Researcher: The binder, a minibinder, covers a broad surface of bacterial integration host factor subunit alpha, taking in nonpolar helix faces and the edge of a sheet.

The target sequence is MALTKAEIVKNLHFNSSYSLERCAELVESVFDIVKGELAGGEPVLISGFGKWSVRNKSPRRGRDPQTGEELVLDGRRVVTFKCARKLKEVLNSES

The starting binder is SEEEAIEQAAALAKLFFKELKDDPDFSDVEVDDVDESSVPPPRRPSMVKIMALLSALVPDGGDAEEFAKAVEEELEKRRESQ

Co-folded model of the target and the binder:
């Protein structure tokens, strides 16, 4: 069974006093907050599941294959989800 | 049961993986084992609370009213810090 943001919104709406539209806004806000924390380098703990952490990789030098000119490849964020081994096995063995 | 809890946790984690992978700012997402001795403690207790309440929503309604209030409080704090 695949979980979606819409499913979470429905559960929130049916079990609270908030409108469907407001529930959708709140759920999106949580995802935006989590992404903002990770973009700023702050880890995010999901109690009972695991923890998102962030490593920044340095910008790299490369070459434009058409011109041969040197260029700087942008650095990037690598997000790691650190979780219990049992959960890691489920996440990695999709069947 | 423990297996149901693990499956529910995996479902939520997969949703977050999809959300992050769809964001161009987060091109790489990896899964690794927990090493509690090397993991710094979280700095935002309100986010720990929000994520715990979100996790409870996955199998059923959890404490939906408290989740919504906690998210609204966090949004208000962030607005005040602008």
């Amino acid at each position: 069974m695949a979980l979606t943001k819409a499913e979470i919104v429905k559960n929130l709406h049916f079990n609270s006093s908030y409108s469907l539209e407001r529930c959708a806004e709140l759920v999106e806000s949580v995802f935006d907050i989590v992404k903002g924390e990770l973009a700023g380098g702050e880890p995010v703990l999901i109690s009972g599941f695991g923890k998102w952490s962030v490593r920044n990789k340095s910008p790299r030098r490369g070459r434009d294959p058409q011109t041969g000119e040197e260029l700087v490849l942008d650095g990037r964020r690598v997000v790691t989800f650190k979780c219990a081994r049992k959960l890691k096995e489920v996440l990695n063995s999709e069947s | 049961s423990e297996e149901e809890a693990i499956e529910q946790a995996a479902a939520l984690a997969k949703l977050f993986f999809k959300e992050l992978k769809d964001d161009p700012d987060f091109s790489d997402v990896e899964v690794d084992d927990v090493d509690e001795s090397s993991v710094p403690p979280p700095r935002r207790p309100s986010m720990v609370k929000i994520m715990a309440l979100l996790s409870a929503l996955v199998p059923d309604g959890g404490d939906a009213e408290e989740f919504a209030k906690a998210v609204e409080e966090e949004l208000e704090k962030r607005r005040e810090s602008q």

Modeller: All structures and binding outcomes here come from computation, not measurement. Mutations are always in the binder, and the residues they contact belong to the target.

Researcher: Take Pro40Arg/Val71Thr. Pro40 grazes Lys51, and Val71 rests against Leu26 and Val30.

Modeller: The pair is predicted to be tolerated, with no gain, so the starting design stays. Both new residues keep the old contacts, probably because position 40 is peripheral and threonine has valine's shape.

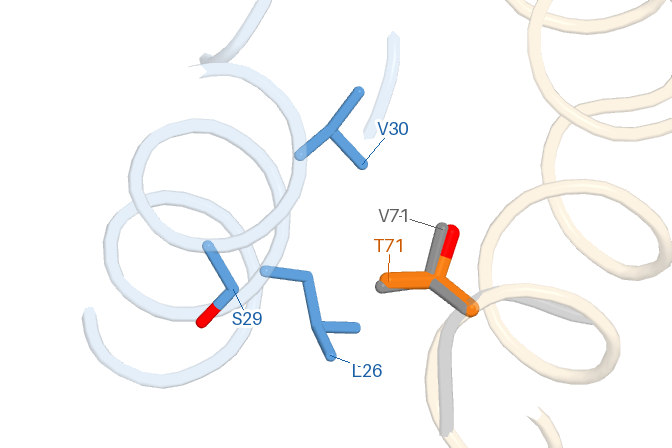
Val71Thr near target Leu26, Ser29 and Val30, with the old side chain gray, the new one orange and target residues blue. Dashes in these pictures mark polar contacts in a single prediction; the text follows the consensus of the predictions, so the two can differ.

Researcher: What about Phe17Asn/Asp33Glu? Phe17 lies against Trp52, Phe81 and Leu91, while Asp33 forms a salt bridge with Lys88.

Modeller: Predicted affinity rises, making this the best design so far. Asn17 hydrogen-bonds to Trp52, Glu33 moves to Arg85, and the binder's Asp25 and Ser27 gain backbone hydrogen bonds with Arg77. Better strand pairing may outweigh the lost aromatic contacts, though neither mutation can be credited alone.

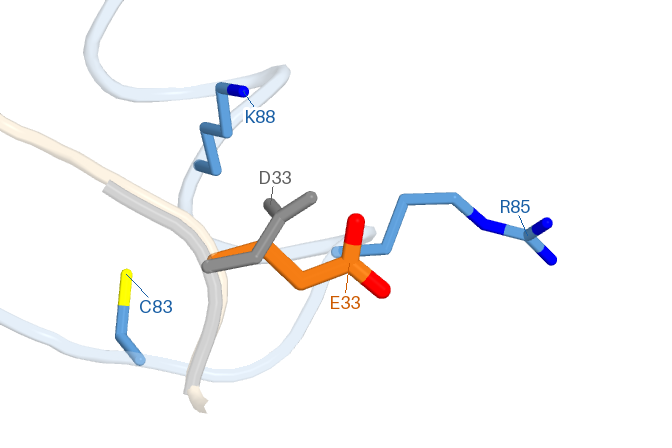
Asp33Glu beside target Cys83, Arg85 and Lys88.

Researcher: On that design, consider Ala11Val/Leu20Ala/Val29Gln/Asp35Tyr. Ala11 touches Leu3, Leu20 meets Leu38 and Trp52, Val29 meets Val79, and Asp35 has no steady partner.

Modeller: The predicted loss is large, and the candidate is dropped. No reliable binding arrangement emerges, so I can only suspect the removal of nonpolar bulk at positions 20 and 29.

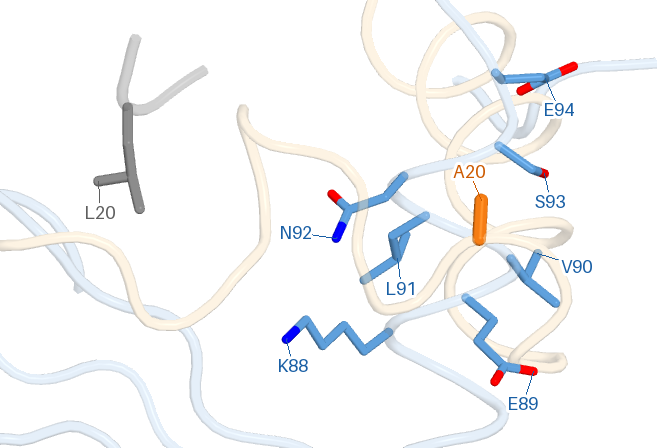
Leu20Ala, shown with target residues Lys88 through Glu94.

Researcher: And Leu12Arg/Lys14His? Leu12 sits against Leu3 and Phe49, and Lys14 against Leu91.

Modeller: This is predicted to weaken binding and is not kept. Arg12 retains Leu3 but loses Phe49, while His14 only brushes Leu91 and Glu94. A charge probably fits poorly in the greasy patch around position 12.

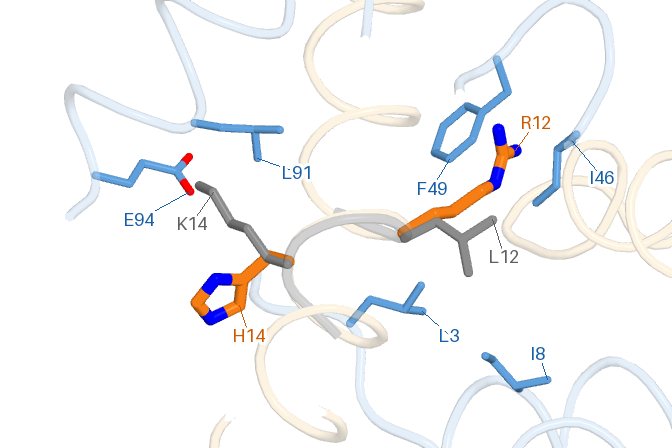
Leu12Arg/Lys14His with target Leu3, Phe49, Leu91 and Glu94.

Researcher: How does Phe26Arg/Glu30Ala/Val48Pro/Leu57Phe fare? Phe26 nestles among Lys35, Leu38, Ala39, Arg77 and Val79. Glu30 pairs with the target's strand and bridges to Arg55, Val48 skims Leu45, and Leu57 contacts Asn11 and Leu12.

Modeller: It is predicted to be severely damaging and is discarded. The model cannot place this binder with confidence. Arginine near Lys35 and Arg77, or proline within a helix, could each be responsible.

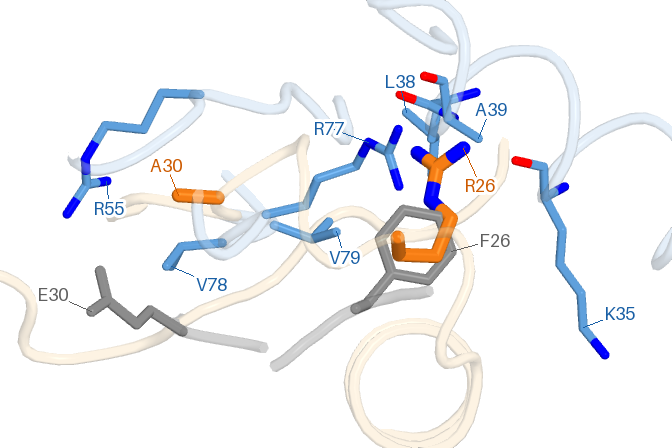
Glu30Ala/Phe26Arg with target Lys35, Leu38, Arg55, Arg77 and Val79.

Researcher: Consider Phe67Leu/Ala68Glu. Phe67 spans Leu12 and Val30, and Ala68 faces Tyr18.

Modeller: Predicted affinity falls sharply, so neither is retained. Leu67 loses Val30 and hardly reaches Leu12, while Glu68 stays against Tyr18. Leucine may be too small to span the target's helices, although the added charge could also contribute.

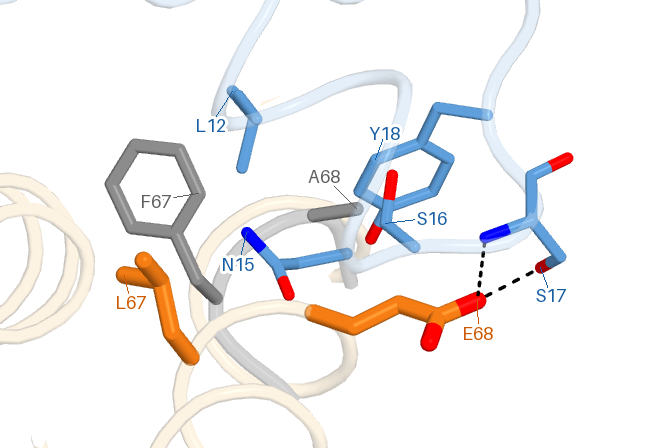
Ala68Glu/Phe67Leu near target Leu12, Asn15 and Tyr18.

Researcher: What of Leu20Phe/Phe26Asp/Glu30Met/Leu54Ala? The first three still have the partners already described, and Leu54 touches Ile8.

Modeller: The combination is computed to be highly unfavorable and goes no further. Its placement is too uncertain to read contacts from. Trading Phe26 for a charge and shrinking Leu54 plausibly strips away nonpolar packing.

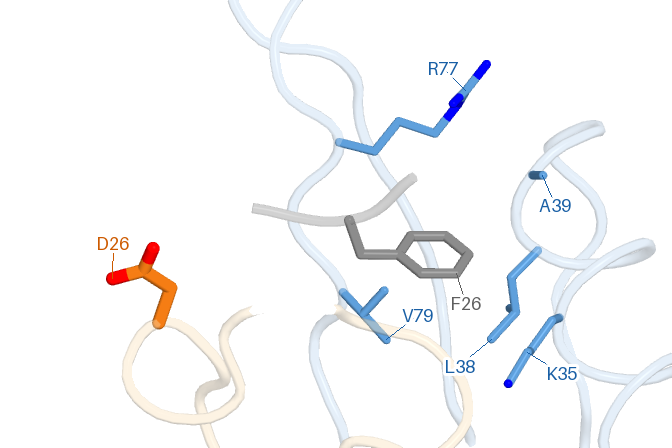
Phe26Asp among target Lys35, Leu38, Ala39, Arg77 and Val79.

Researcher: Take Lys14Arg/Ser27Asp/Glu30Arg/Ala52Asp. Lys14 touches Leu91, Ser27 lies by Arg76 and bonds to Arg77's backbone, Glu30 bridges to Arg55, and Ala52 has no regular contact.

Modeller: These are predicted to strengthen binding, and the candidate becomes the best design so far. Arg14 adds a hydrogen bond to Val90's backbone, Asp52 bonds to Ser47, and Asp27 keeps serine's contacts. Arg30 gives up the salt bridge but preserves backbone pairing with Val79 and Phe81. The added hydrogen bonds may explain the gain.

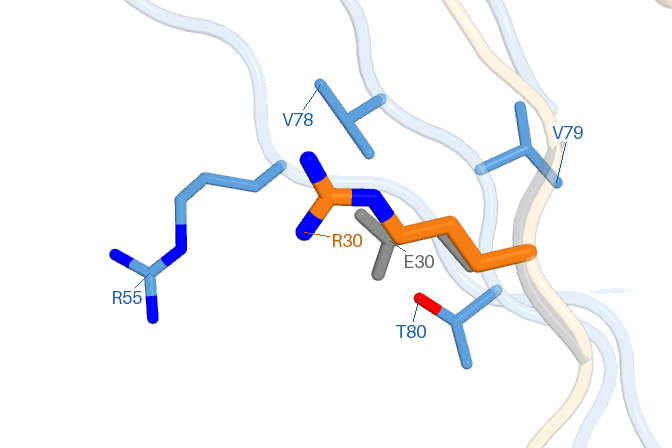
Glu30Arg beside target Arg55, Val78, Val79 and Thr80.

Researcher: From there, what does Ile6Ser/Val58Phe do? Ile6 covers Lys86, Leu87 and Val90. Val58 touches Leu3, and its backbone bonds to Asn11.

Modeller: It gives a predicted loss and is set aside. Ser6 makes only faint contact with Leu87, and Phe58 keeps Leu3 without the Asn11 bond. Serine likely leaves that stretch of target helix poorly covered.

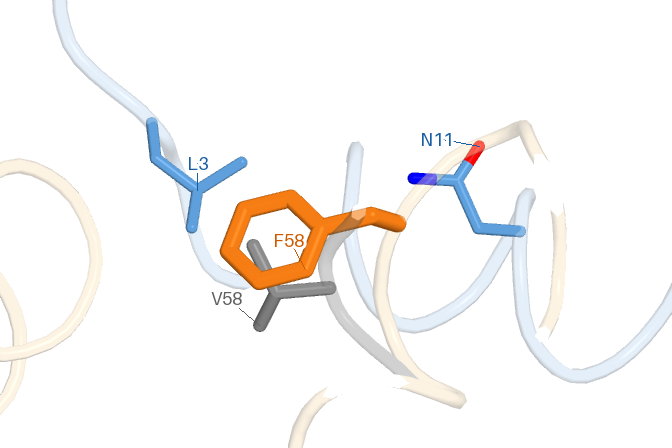
Val58Phe near target Leu3 and Asn11.

Researcher: And Val34Ala/Val39Phe/Ser55Leu/Glu65Asp? Val34 contacts Lys82 and Cys83, Val39 has no steady partner, Ser55 touches Ile46, and Glu65 bonds to Ser17 and touches Tyr18.

Modeller: The set is predicted to be advantageous and is now the best design so far. Phe39 lies across Gly50, Lys51 and Lys82, and Leu55 reaches Phe49. Ala34 preserves the backbone bond to Cys83, while Asp65 shifts to Ser16. The extra nonpolar surface probably outweighs the lost Ser17 bonds.

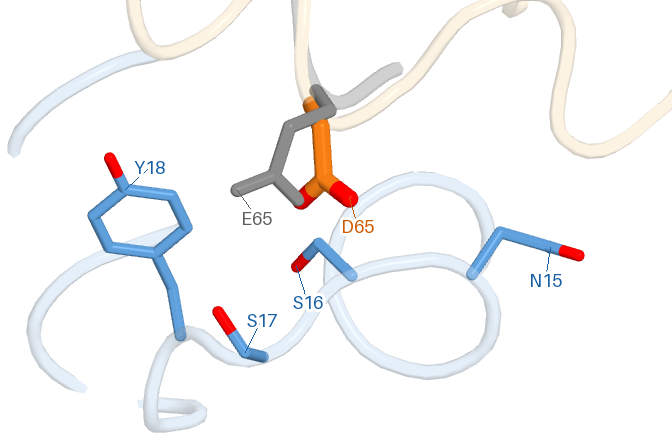
Glu65Asp alongside target Asn15, Ser16, Ser17 and Tyr18.

Researcher: On that background, consider Glu7Gly/Phe16Ala/Glu36Asn/Asp52Glu. Glu7 skims Val90, Glu36 skims Gly48 through Gly50, Phe16 contacts Phe31, Val34 and Trp52, and Asp52 bonds to Ser47.

Modeller: Predicted affinity is about level, so nothing is adopted. Gly7 and Asn36 lack steady partners, Ala16 keeps only Trp52, and Glu52 touches Ser47 without bonding. The contacts do not explain why losing the ring costs so little.

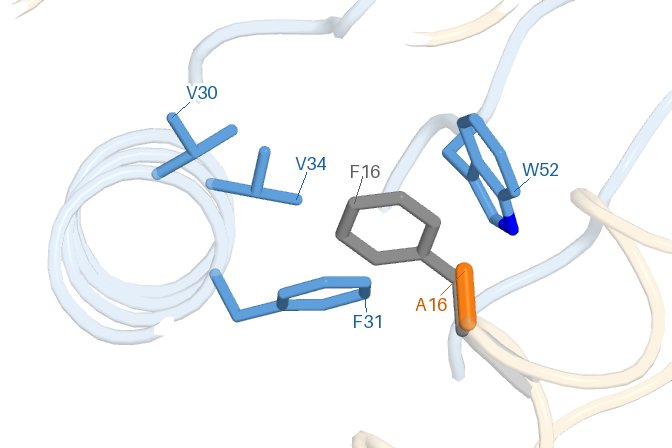
Phe16Ala with target Val30, Phe31, Val34 and Trp52.

Researcher: What about Ile6Val/Leu15Gly/Arg30Glu/Val31Asn? Ile6 covers Lys86, Leu87 and Val90, and Leu15 meets Leu3, Thr4, Lys5 and Phe31. Arg30 sits near the like-charged Lys57, and Val31 touches Lys88 and Leu91.

Modeller: Binding is predicted to weaken greatly, and the candidate is dropped. Glu30 gains a salt bridge with Lys57, but Val6 loses Val90, and Gly15 and Asn31 make only glancing contacts. The charge pair apparently cannot repay the lost packing, and glycine may also loosen the helix.

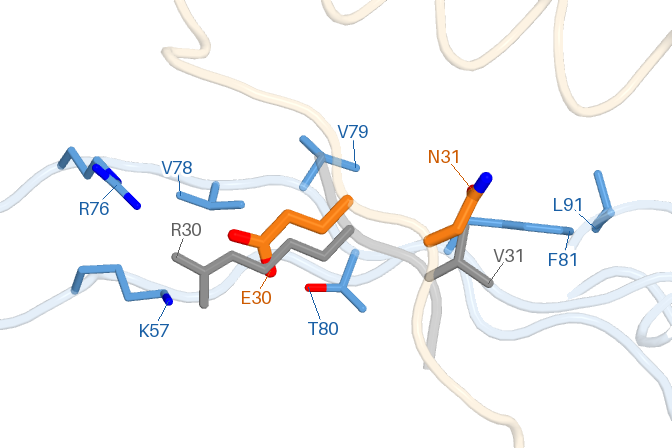
Arg30Glu/Val31Asn near target Lys57, Val79, Phe81 and Leu91.

Researcher: How about Val31Thr/Lys69Arg? Val31 again starts against Lys88 and Leu91, and Lys69 has no lasting contact.

Modeller: The pair is computed to be neutral and is not carried forward. Thr31 lightly touches those partners plus Phe81 and Cys83, and Arg69 grazes Tyr18. Threonine's branched shape probably suits the strand much as valine's does.

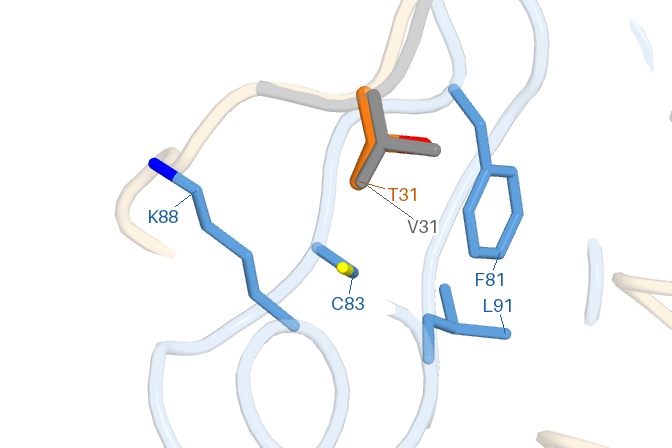
Val31Thr amid target Phe81, Cys83, Lys88 and Leu91.

Researcher: Take Glu19Asp/Asp23Ser/Asp28Ala/Phe67Leu. Glu19 bridges to Lys5 and Lys35, Asp23 bridges to Lys35, Asp28 pairs with Val79's backbone, and Phe67 spans Leu12 and Val30.

Modeller: Predicted affinity falls, leaving the best design so far unchanged. Asp19 keeps its bridges and Ala28 its pairing, but Ser23 loses its bridge and Leu67 again misses Val30. Either loss could account for the decline.

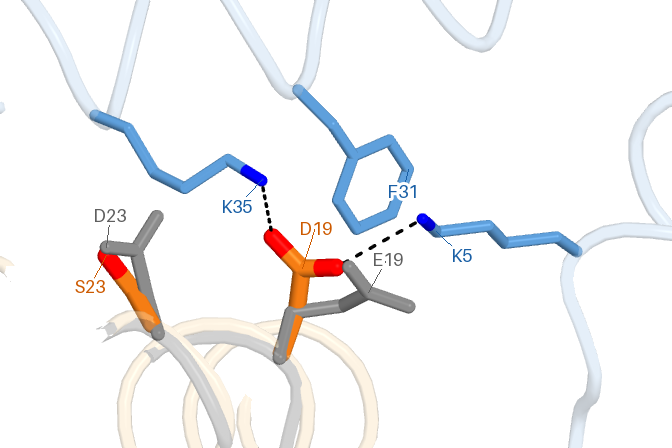
Glu19Asp/Asp23Ser beside target Lys5, Phe31 and Lys35.

Researcher: And Leu15Glu/Arg43Gln/Phe67Leu/Val71Ile? Leu15 sits among Leu3, Thr4, Lys5 and Phe31, Arg43 brushes Glu42, and Phe67 and Val71 share Val30, also touching Leu12 and Leu26 respectively.

Modeller: A steep predicted loss rules it out. Glu15 bonds to Lys5's backbone but loses Leu3, and Leu67 lacks Val30. Gln43 skims Pro43, and Ile71 keeps valine's partners. Charge beside Phe31 may compound the loss of the binder's ring.

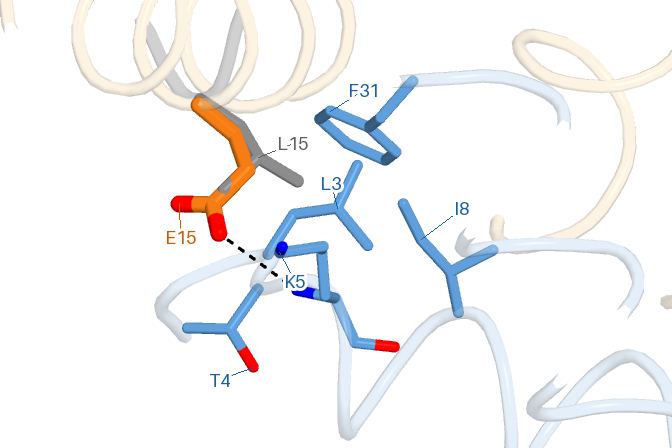
Leu15Glu with target Leu3, Thr4, Lys5, Ile8 and Phe31.

Researcher: Consider Leu12Phe/Ala34Pro/Leu55Val/Phe67Met. Leu12 now only grazes Leu3, Ile8 and Ile46. Ala34 bonds to Cys83's backbone, Leu55 touches Phe49, and Phe67 spans Leu12 and Val30 of the target.

Modeller: This is predicted to be very damaging and is not kept. Phe12 contacts Leu3, Ile8 and Phe49, but Val55 and Met67 lose steady contact. Pro34, lacking an amide hydrogen, drops the Cys83 bond. These losses likely swamp any benefit at position 12.

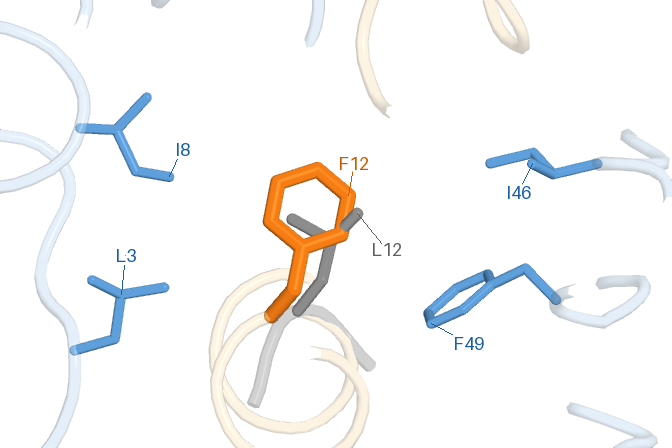
Leu12Phe among target Leu3, Ile8, Ile46 and Phe49.

Researcher: What does Leu12Val/Phe16Trp do? Leu12 has those same light contacts, and Phe16 lies against Phe31, Val34 and Trp52.

Modeller: It is computed to be unfavorable and is set aside. Val12 reaches Phe49 and Trp16 adds Val30, yet the binder's Ile6 loses Leu87 and Val90. The bigger ring may nudge the binder's first helix out of place.

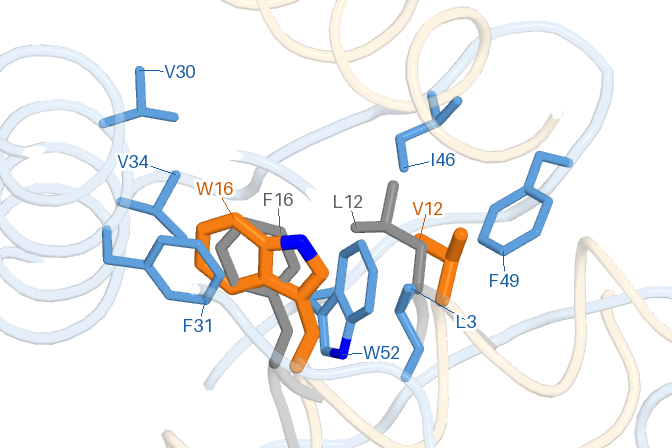
Phe16Trp/Leu12Val with target Val30, Phe31, Phe49 and Trp52.

Researcher: How does Asp25Leu/Pro42Val fare? Asp25 bonds through its backbone to Arg77, and Pro42 touches Leu45.

Modeller: Both together are predicted to be tolerated, without displacing the best design so far. Leu25 keeps the bond, which needs no particular side chain. Val42 loses Leu45, suggesting that contact is minor.

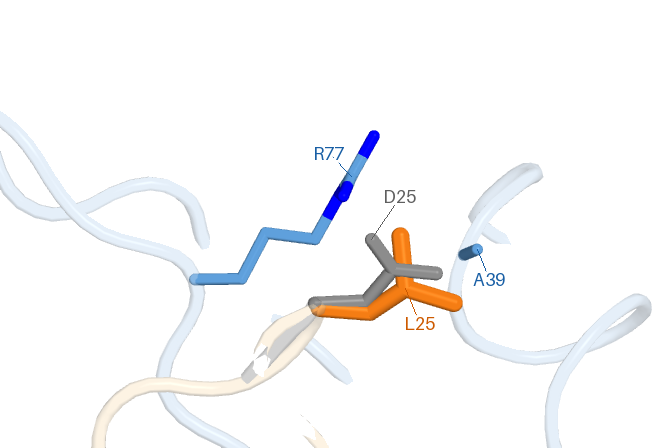
Asp25Leu near target Ala39 and Arg77.

Researcher: And Phe16Tyr/Arg44Ile/Met47Ile/Glu74Asp? Phe16 contacts Phe31, Val34 and Trp52, Arg44 bridges to Glu37, Met47 rests on Ile33, and Glu74 grazes it.

Modeller: Predicted affinity drops heavily, so these are discarded. Tyr16 adds Val30, Ile47 and Asp74 touch Ile33, and Ile44 stays by Glu37 without a salt bridge. That missing bridge or a hydroxyl crowded into nonpolar surroundings could be the cause.

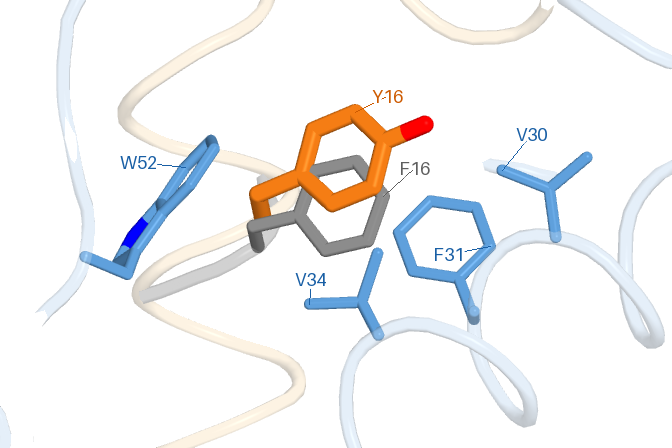
Phe16Tyr against target Val30, Phe31, Val34 and Trp52.

Researcher: Which design is best overall?

Modeller: The one combining Phe17Asn/Asp33Glu, Lys14Arg/Ser27Asp/Glu30Arg/Ala52Asp and Val34Ala/Val39Phe/Ser55Leu/Glu65Asp. It is predicted to bind far better than the start, with a confidently modelled interface.

Its sequence is SEEEAIEQAAALARLFNKELKDDPDFDDVRVDEADESSFPPPRRPSMVKIMDLLLALVPDGGDADEFAKAVEEELEKRRESQ

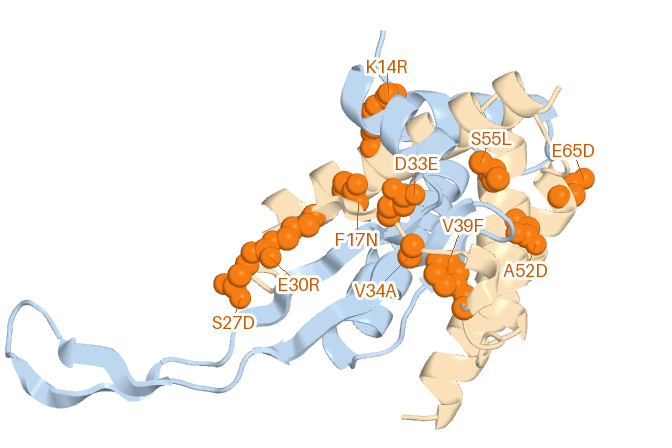
The final complex, with the target pale blue, the binder pale orange and side chains that differ from the start as orange spheres.

Researcher: What does this target want from a binder?

Modeller: The predictions favor broad nonpolar coverage, though grouped mutations leave individual roles inferred. The binder's Ile6 covers target Leu87 and Val90, Leu15 covers Leu3 and Phe31, Leu20 and Phe26 meet Leu38, and Leu55 meets Phe49. Aromatic Phe39 lies by Lys51 and Lys82, and Phe67 spans Leu12 and Val30. Every candidate replacing Phe67 is predicted to bind more weakly.

They also favor a binder strand, from position 27 to 34, pairing with the backbone of target Arg77, Val79, Phe81 and Cys83. Around it, acidic binder residues 19 and 23 face Lys35, Arg44 faces Glu37, and hydrogen-bonding side chains at 14, 17 and 52 meet Val90, Trp52 and Ser47. Binder positions 25, 40, 42 and 69 appear forgiving. The predictions argue against charges at binder positions 12, 15 and 26, shrinking 6 or 15, rings larger than phenylalanine at 16, and proline where the backbone must donate a hydrogen bond.